Interviewer: A proline in a target helix sits amid this site, with hydrophobic and charged neighbours around it. The target is quinol monooxygenase from Halobacteria: MLVIHTTIPFDSARREEVMELVSGLVECSKTEDGTVRYRAMIDIDDPSVMRFFEQYEDAAAAETHTKSVQYRRFVKSLPDLVDGKIETIQFETDEIACTEFTASDAAAALD

The starting minibinder has 63 residues: GNSFSPQDLAILIFNSVKDEDAADAAMFDFENGAFDLDDDDREFLIDLAREMKSSLRRRRRRR

Predicted starting complex, target first:
Amino acid sequence: MLVIHTTIPFDSARREEVMELVSGLVECSKTEDGTVRYRAMIDIDDPSVMRFFEQYEDAAAAETHTKSVQYRRFVKSLPDLVDGKIETIQFETDEIACTEFTASDAAAALD
Amino acid sequence: GNSFSPQDLAILIFNSVKDEDAADAAMFDFENGAFDLDDDDREFLIDLAREMKSSLRRRRRRR
């Protein structure tokens, strides 16, 4: 498993263009084999900051994404859209625990 | 090892190229075989550095 968390600060005047490009990128990721999770999020403290959470089965799956037309078009557009430093956090792991519960489940556990 | 992915190098370009001369230097380095890259990835990074130069020119003209 390869996990990537990327933070990109955008020019706030270009938000609509950024949202359109990122929506296309997220949609494309749904068809890529070996992409386990691909999410784009807006930072609650700063709506001009976008965060990407990506999970791939392996490095080859991540490479399929980074060689895609949609990814490369997006990256080539970034020079006019980015306003600040790009940060990435990346790590490999054998397993990721994914747990889901409802508010009812949590309330029962506290009793 | 010392290999960098195309994504790592793209982020390096965004974070370190601050003027047109730095963009030219990056393009020159990639054109002359910097890093262990296949031809497709190398061309992509050269194009990105060129787009960075164009963007820096556009931003300078606005100010």

How do they meet?

Designer: The binder's third helix lies over that proline, Pro79, and the target stretch from Arg72 to Asp80, while its first helix reaches the target's Ile86 and Thr88. Every structure and effect here comes from computational prediction, not measurement.

Interviewer: Does E51A make this a weaker binder?

Designer: No, predicted binding is about unchanged, and the baseline, our best design so far, stays. In the binder's third helix, Glu51 rests against target Pro79, near the like charge of Asp80. Alanine only grazes Lys76 and Pro79, so lost packing may offset relieved repulsion, or neither matters much.

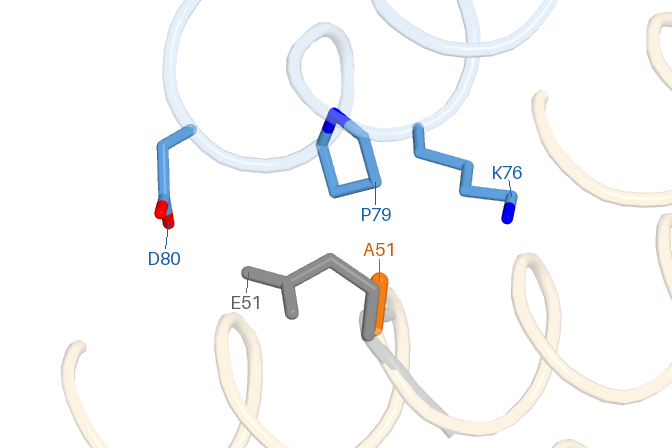
E51A is shown with the old side chain gray, the new one orange, and target Lys76, Pro79 and Asp80 blue. Throughout, dashed lines are the polar contacts of just the one model drawn; only those that persist from model to model count as bonds in the text.

Interviewer: What verdict would you give D8H with M52Q?

Designer: Unfavourable; predicted binding goes down, and both are dropped. In the first helix, Asp8 brushes target Gln90, while histidine finds no steady partner. In the third, Met52 sits against target Pro79, which the more polar glutamine hardly reaches. That loss is a plausible cause, though the mutations aren't separated.

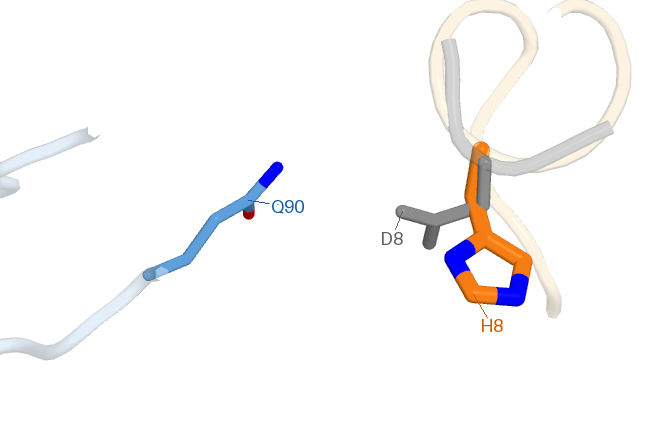
D8H is shown beside target Gln90.

Interviewer: What's the effect of S5T with Q7P?

Designer: Positive, by prediction, and this design becomes the baseline. Binder loop position 5 has no steady target contact either way. Gln7 skims the target's Ile4, Thr6, Thr66 and Tyr71, whereas proline settles against Thr66. Proline often suits a helix's first turn and may steady the first helix here, but the credit belongs to the pair.

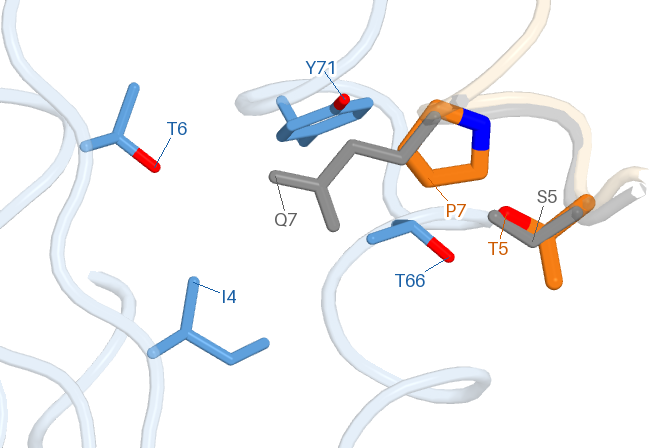
Q7P and S5T are shown with target Ile4, Thr6, Thr66 and Tyr71.

Interviewer: After A26F, does binding go down?

Designer: No, it stays about level in the model, and the baseline holds. Neither alanine nor phenylalanine at this position in the second helix keeps contact with the target, so the ring presumably has nothing to bind.

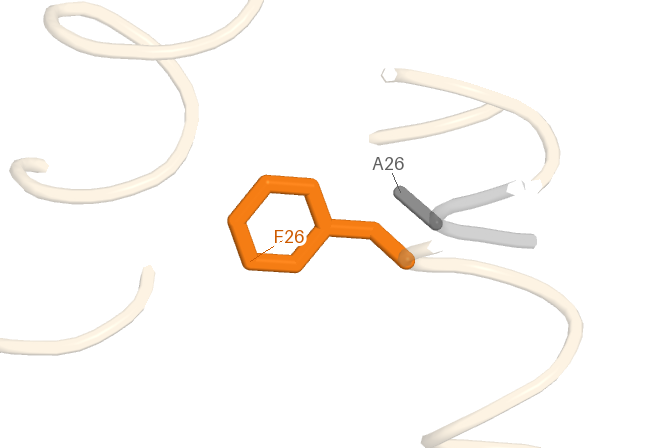
A26F is shown with no target residue close enough to draw.

Interviewer: Do F44L and L48E together weaken the binder?

Designer: Yes, it's predicted to be far weaker, so neither stays. In the third helix, Phe44 lies against target Arg72, Val75 and Lys76, and Leu48 covers target Val75 and Pro79. The variant can't be placed reliably, so its contacts are unknown. Shrinking one hydrophobic side chain and charging the other probably spoils the fit around Val75.

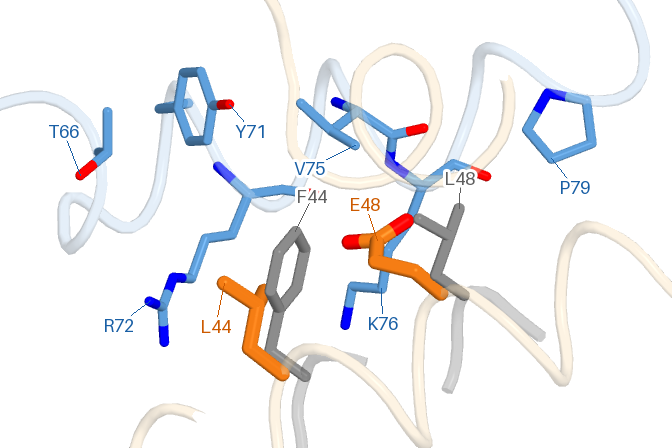
F44L and L48E are overlaid on the earlier pose, near target Arg72, Val75, Lys76 and Pro79.

Interviewer: What's your verdict on F44M with R59L?

Designer: Unfavourable; computed binding falls sharply, and the baseline stands. Methionine keeps target Arg72 and Val75 but trades Lys76 for Tyr71. Further along the third helix, Arg59 donates a hydrogen bond to the target backbone at Pro79, which leucine's side chain cannot do. Elsewhere, binder Pro7 gains target Tyr71, binder Phe14 swaps Val75 for Val82, and binder Ser55 loses its hydrogen bond to Asp80. Either mutation could be responsible.

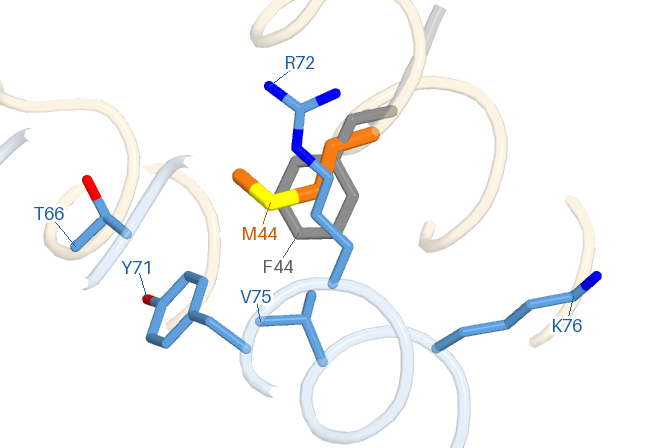
F44M is shown with target Tyr71, Arg72, Val75 and Lys76.

Interviewer: What does D41V do to binding?

Designer: Negative, and strongly so in the prediction, so aspartate stays. Asp41, in the third helix, forms salt bridges with target Lys67 and Arg72, despite the target's Glu63 nearby. The valine design has no dependable placement. An uncharged side chain cannot make those bridges, which likely explains the loss, though valine also suits helices poorly.

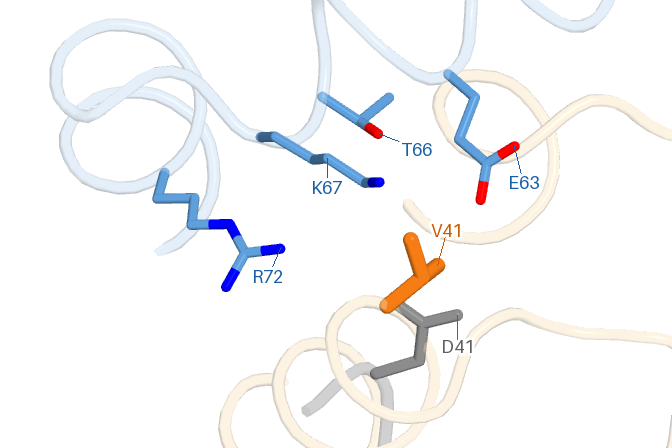
D41V is shown with target Glu63, Thr66, Lys67 and Arg72.

Interviewer: With L48E and E51Y, does binding go down?

Designer: Yes, predicted binding drops a long way, and both are discarded. In the baseline, binder Leu48 covers target Val75 and Pro79, while Glu51 only brushes target Lys76 and Pro79. The new contacts are too uncertain to describe. I suspect the charge on a hydrophobic patch, since both designs containing L48E fare badly, but neither isolates it.

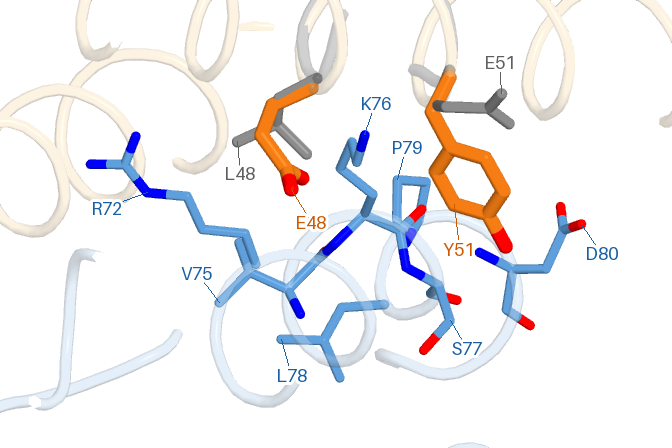
L48E and E51Y are overlaid on the earlier pose, near target Val75, Lys76, Pro79 and Asp80.

Interviewer: Do P6A and D38E make the binder weaker?

Designer: No, modelled binding is essentially unchanged, and so is the baseline. Position 6, in the first helix, grazes target Arg72 with either residue. At binder loop position 38, glutamate preserves the salt bridge to target Lys67, although it comes near the like charge of Glu63. Either acid seems to serve.

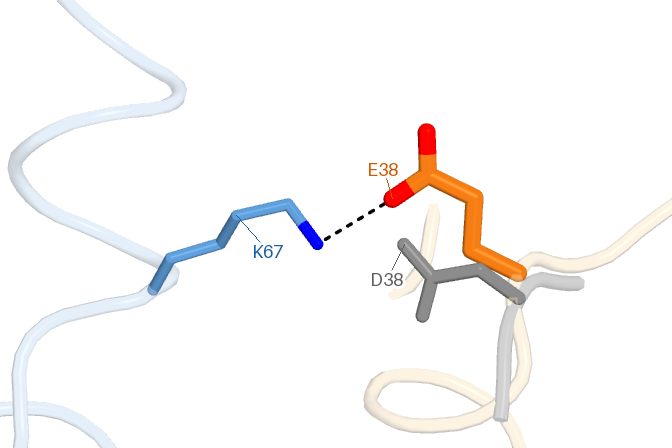
D38E is shown beside target Lys67.

Interviewer: How would you judge F44E?

Designer: Unfavourable; predicted binding goes far down, so Phe44 remains. Glutamate still leans on target Arg72 and even forms a salt bridge with Lys76, but loses the ring's packing against Val75 and Lys76. An exposed charge pair apparently cannot replace that broad nonpolar contact.

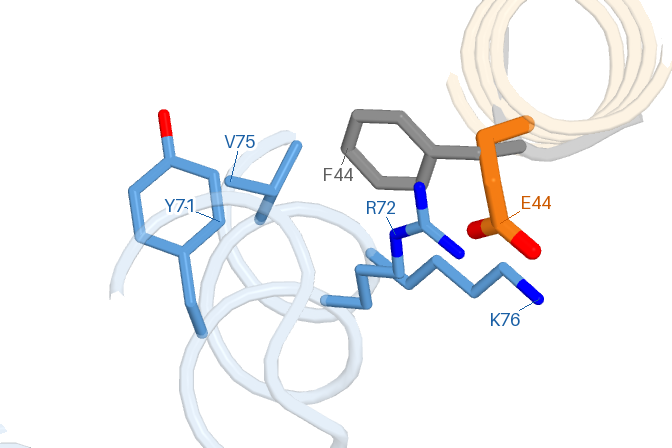
F44E is shown with target Tyr71, Arg72, Val75 and Lys76.

Interviewer: And the effect of L48K?

Designer: Negative, with a large predicted loss, so Leu48 is retained. Leucine fits against target Val75 and Pro79, while the lysine design yields no trustworthy arrangement. This mutation isolates the position and, alongside the glutamate designs, suggests that the patch tolerates neither charge.

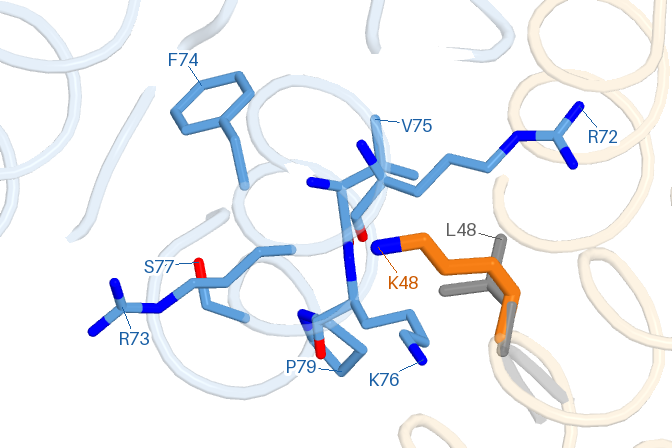
L48K is overlaid on the earlier pose, near target Val75, Lys76 and Pro79.

Interviewer: After A10L and D38A, does binding fall?

Designer: Yes, steeply in the model, and neither is kept. Ala10, in the first helix, just reaches target Val75; leucine instead brushes Thr6, Tyr71, Leu78 and Ile86. Binder Ala38 loses the bridge to target Lys67. The binder shifts, with its Ser3 and Phe4 backbone hydrogen bonding to target Glu63 and Thr66 respectively. Its Pro7, Ile11 and Phe14 lose their respective packing against Thr66, Ile86 and Val75. Added bulk, the missing bridge or both could drive this.

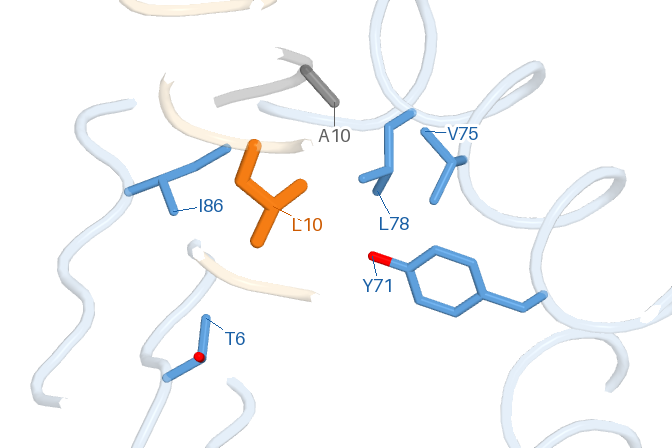
A10L is shown with target Thr6, Tyr71, Val75, Leu78 and Ile86.

Interviewer: Is the binder weaker with F44L and E51D?

Designer: Yes, much weaker by prediction, and the baseline stays. Binder Phe44 spans target Arg72, Val75 and Lys76, whereas Glu51 is peripheral, and no reliable pose shows what their replacements do. Since position 51 accepts alanine, losing the ring is the likelier cause, though that is an inference.

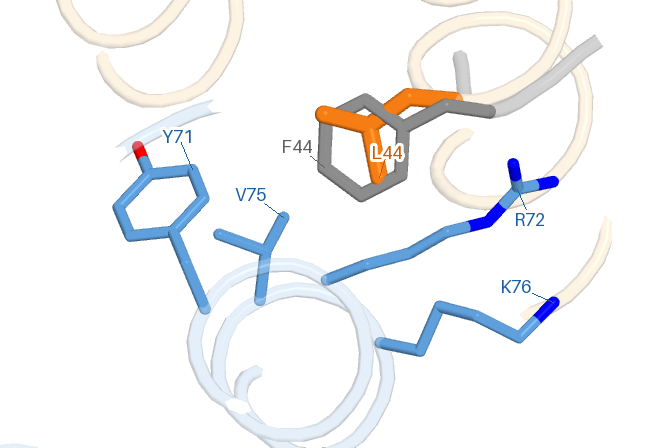
F44L is shown with target Tyr71, Arg72, Val75 and Lys76.

Interviewer: What verdict does D40E get?

Designer: Neutral; computed binding is flat, and it isn't adopted. Asp40, in the third helix, hydrogen bonds through its backbone to target Arg72. Glutamate makes only glancing contact with Lys67 and Arg72, so that bond appears dispensable.

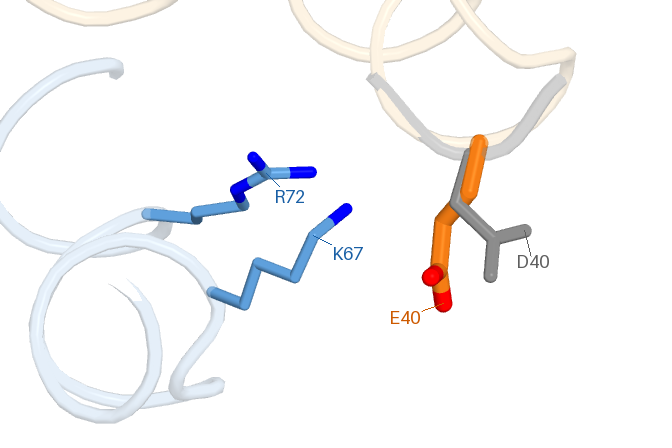
D40E is shown with target Lys67 and Arg72.

Interviewer: What's the effect of E51R?

Designer: Neutral, in the prediction, so the baseline keeps Glu51. Arginine lies against target Lys76, where glutamate only skims Lys76 and Pro79. With alanine also tolerated, charge seems to matter little here.

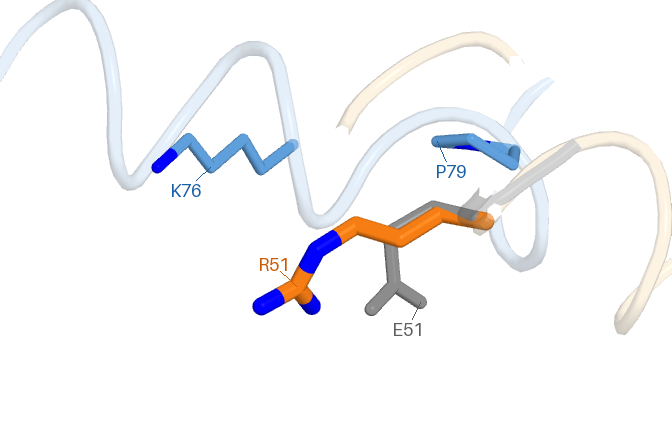
E51R is shown with target Lys76 and Pro79.

Interviewer: After F14L, does binding go down?

Designer: No, predicted binding goes up instead, making this the baseline. In the first helix, leucine keeps phenylalanine's contacts with target Leu78, Pro79 and Ile86 but gives up Val75. Binder Asn15 also regains the packing against Ile86 that it has in the starting design. The smaller side chain may let the helix seat more comfortably.

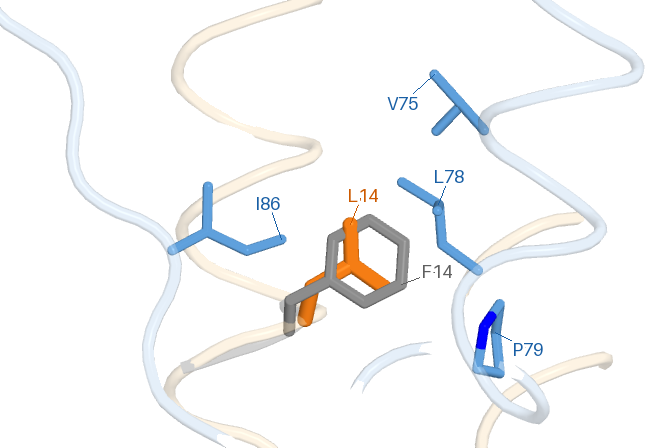
F14L is shown with target Val75, Leu78, Pro79 and Ile86.

Interviewer: Which design is best overall?

Designer: The one carrying S5T, Q7P and F14L, which has a confidently modelled interface and is predicted to bind far better than the start: GNSFTPPDLAILILNSVKDEDAADAAMFDFENGAFDLDDDDREFLIDLAREMKSSLRRRRRRR

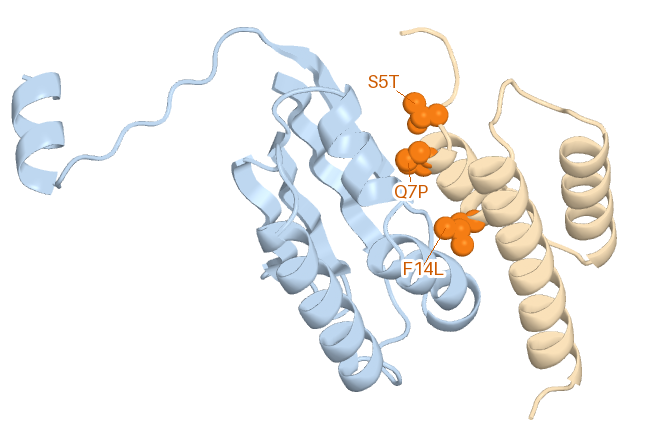
The final complex is shown with the target pale blue, the binder pale orange, and the side chains changed by S5T, Q7P and F14L as orange spheres.

Interviewer: So what does this target want from a binder?

Designer: The predictions favour a hydrophobic centre over the target's Val75, Leu78, Pro79 and Ile86, supplied by an aromatic ring at binder position 44 and leucines at 48 and 14. They favour acids at 41 and probably 38, facing the basic patch of target Lys67 and Arg72, and the binder's Thr5 and Pro7 as a pair.

Around that centre, binder Met52 covers target Pro79, and binder Arg59 bonds to the backbone of Pro79 and Val82, though neither is changed alone. Binder Ile11 and Asn15 meet the target around Ile86, and binder Ser55 and Arg58 engage Asp80, but their importance is untested.

The predictions argue against charge at binder position 48, losing the ring at 44, valine at 41, and combining bulk at 10 with removal of the acid at 38. The single mutations at 26, 40 and 51 make little predicted difference.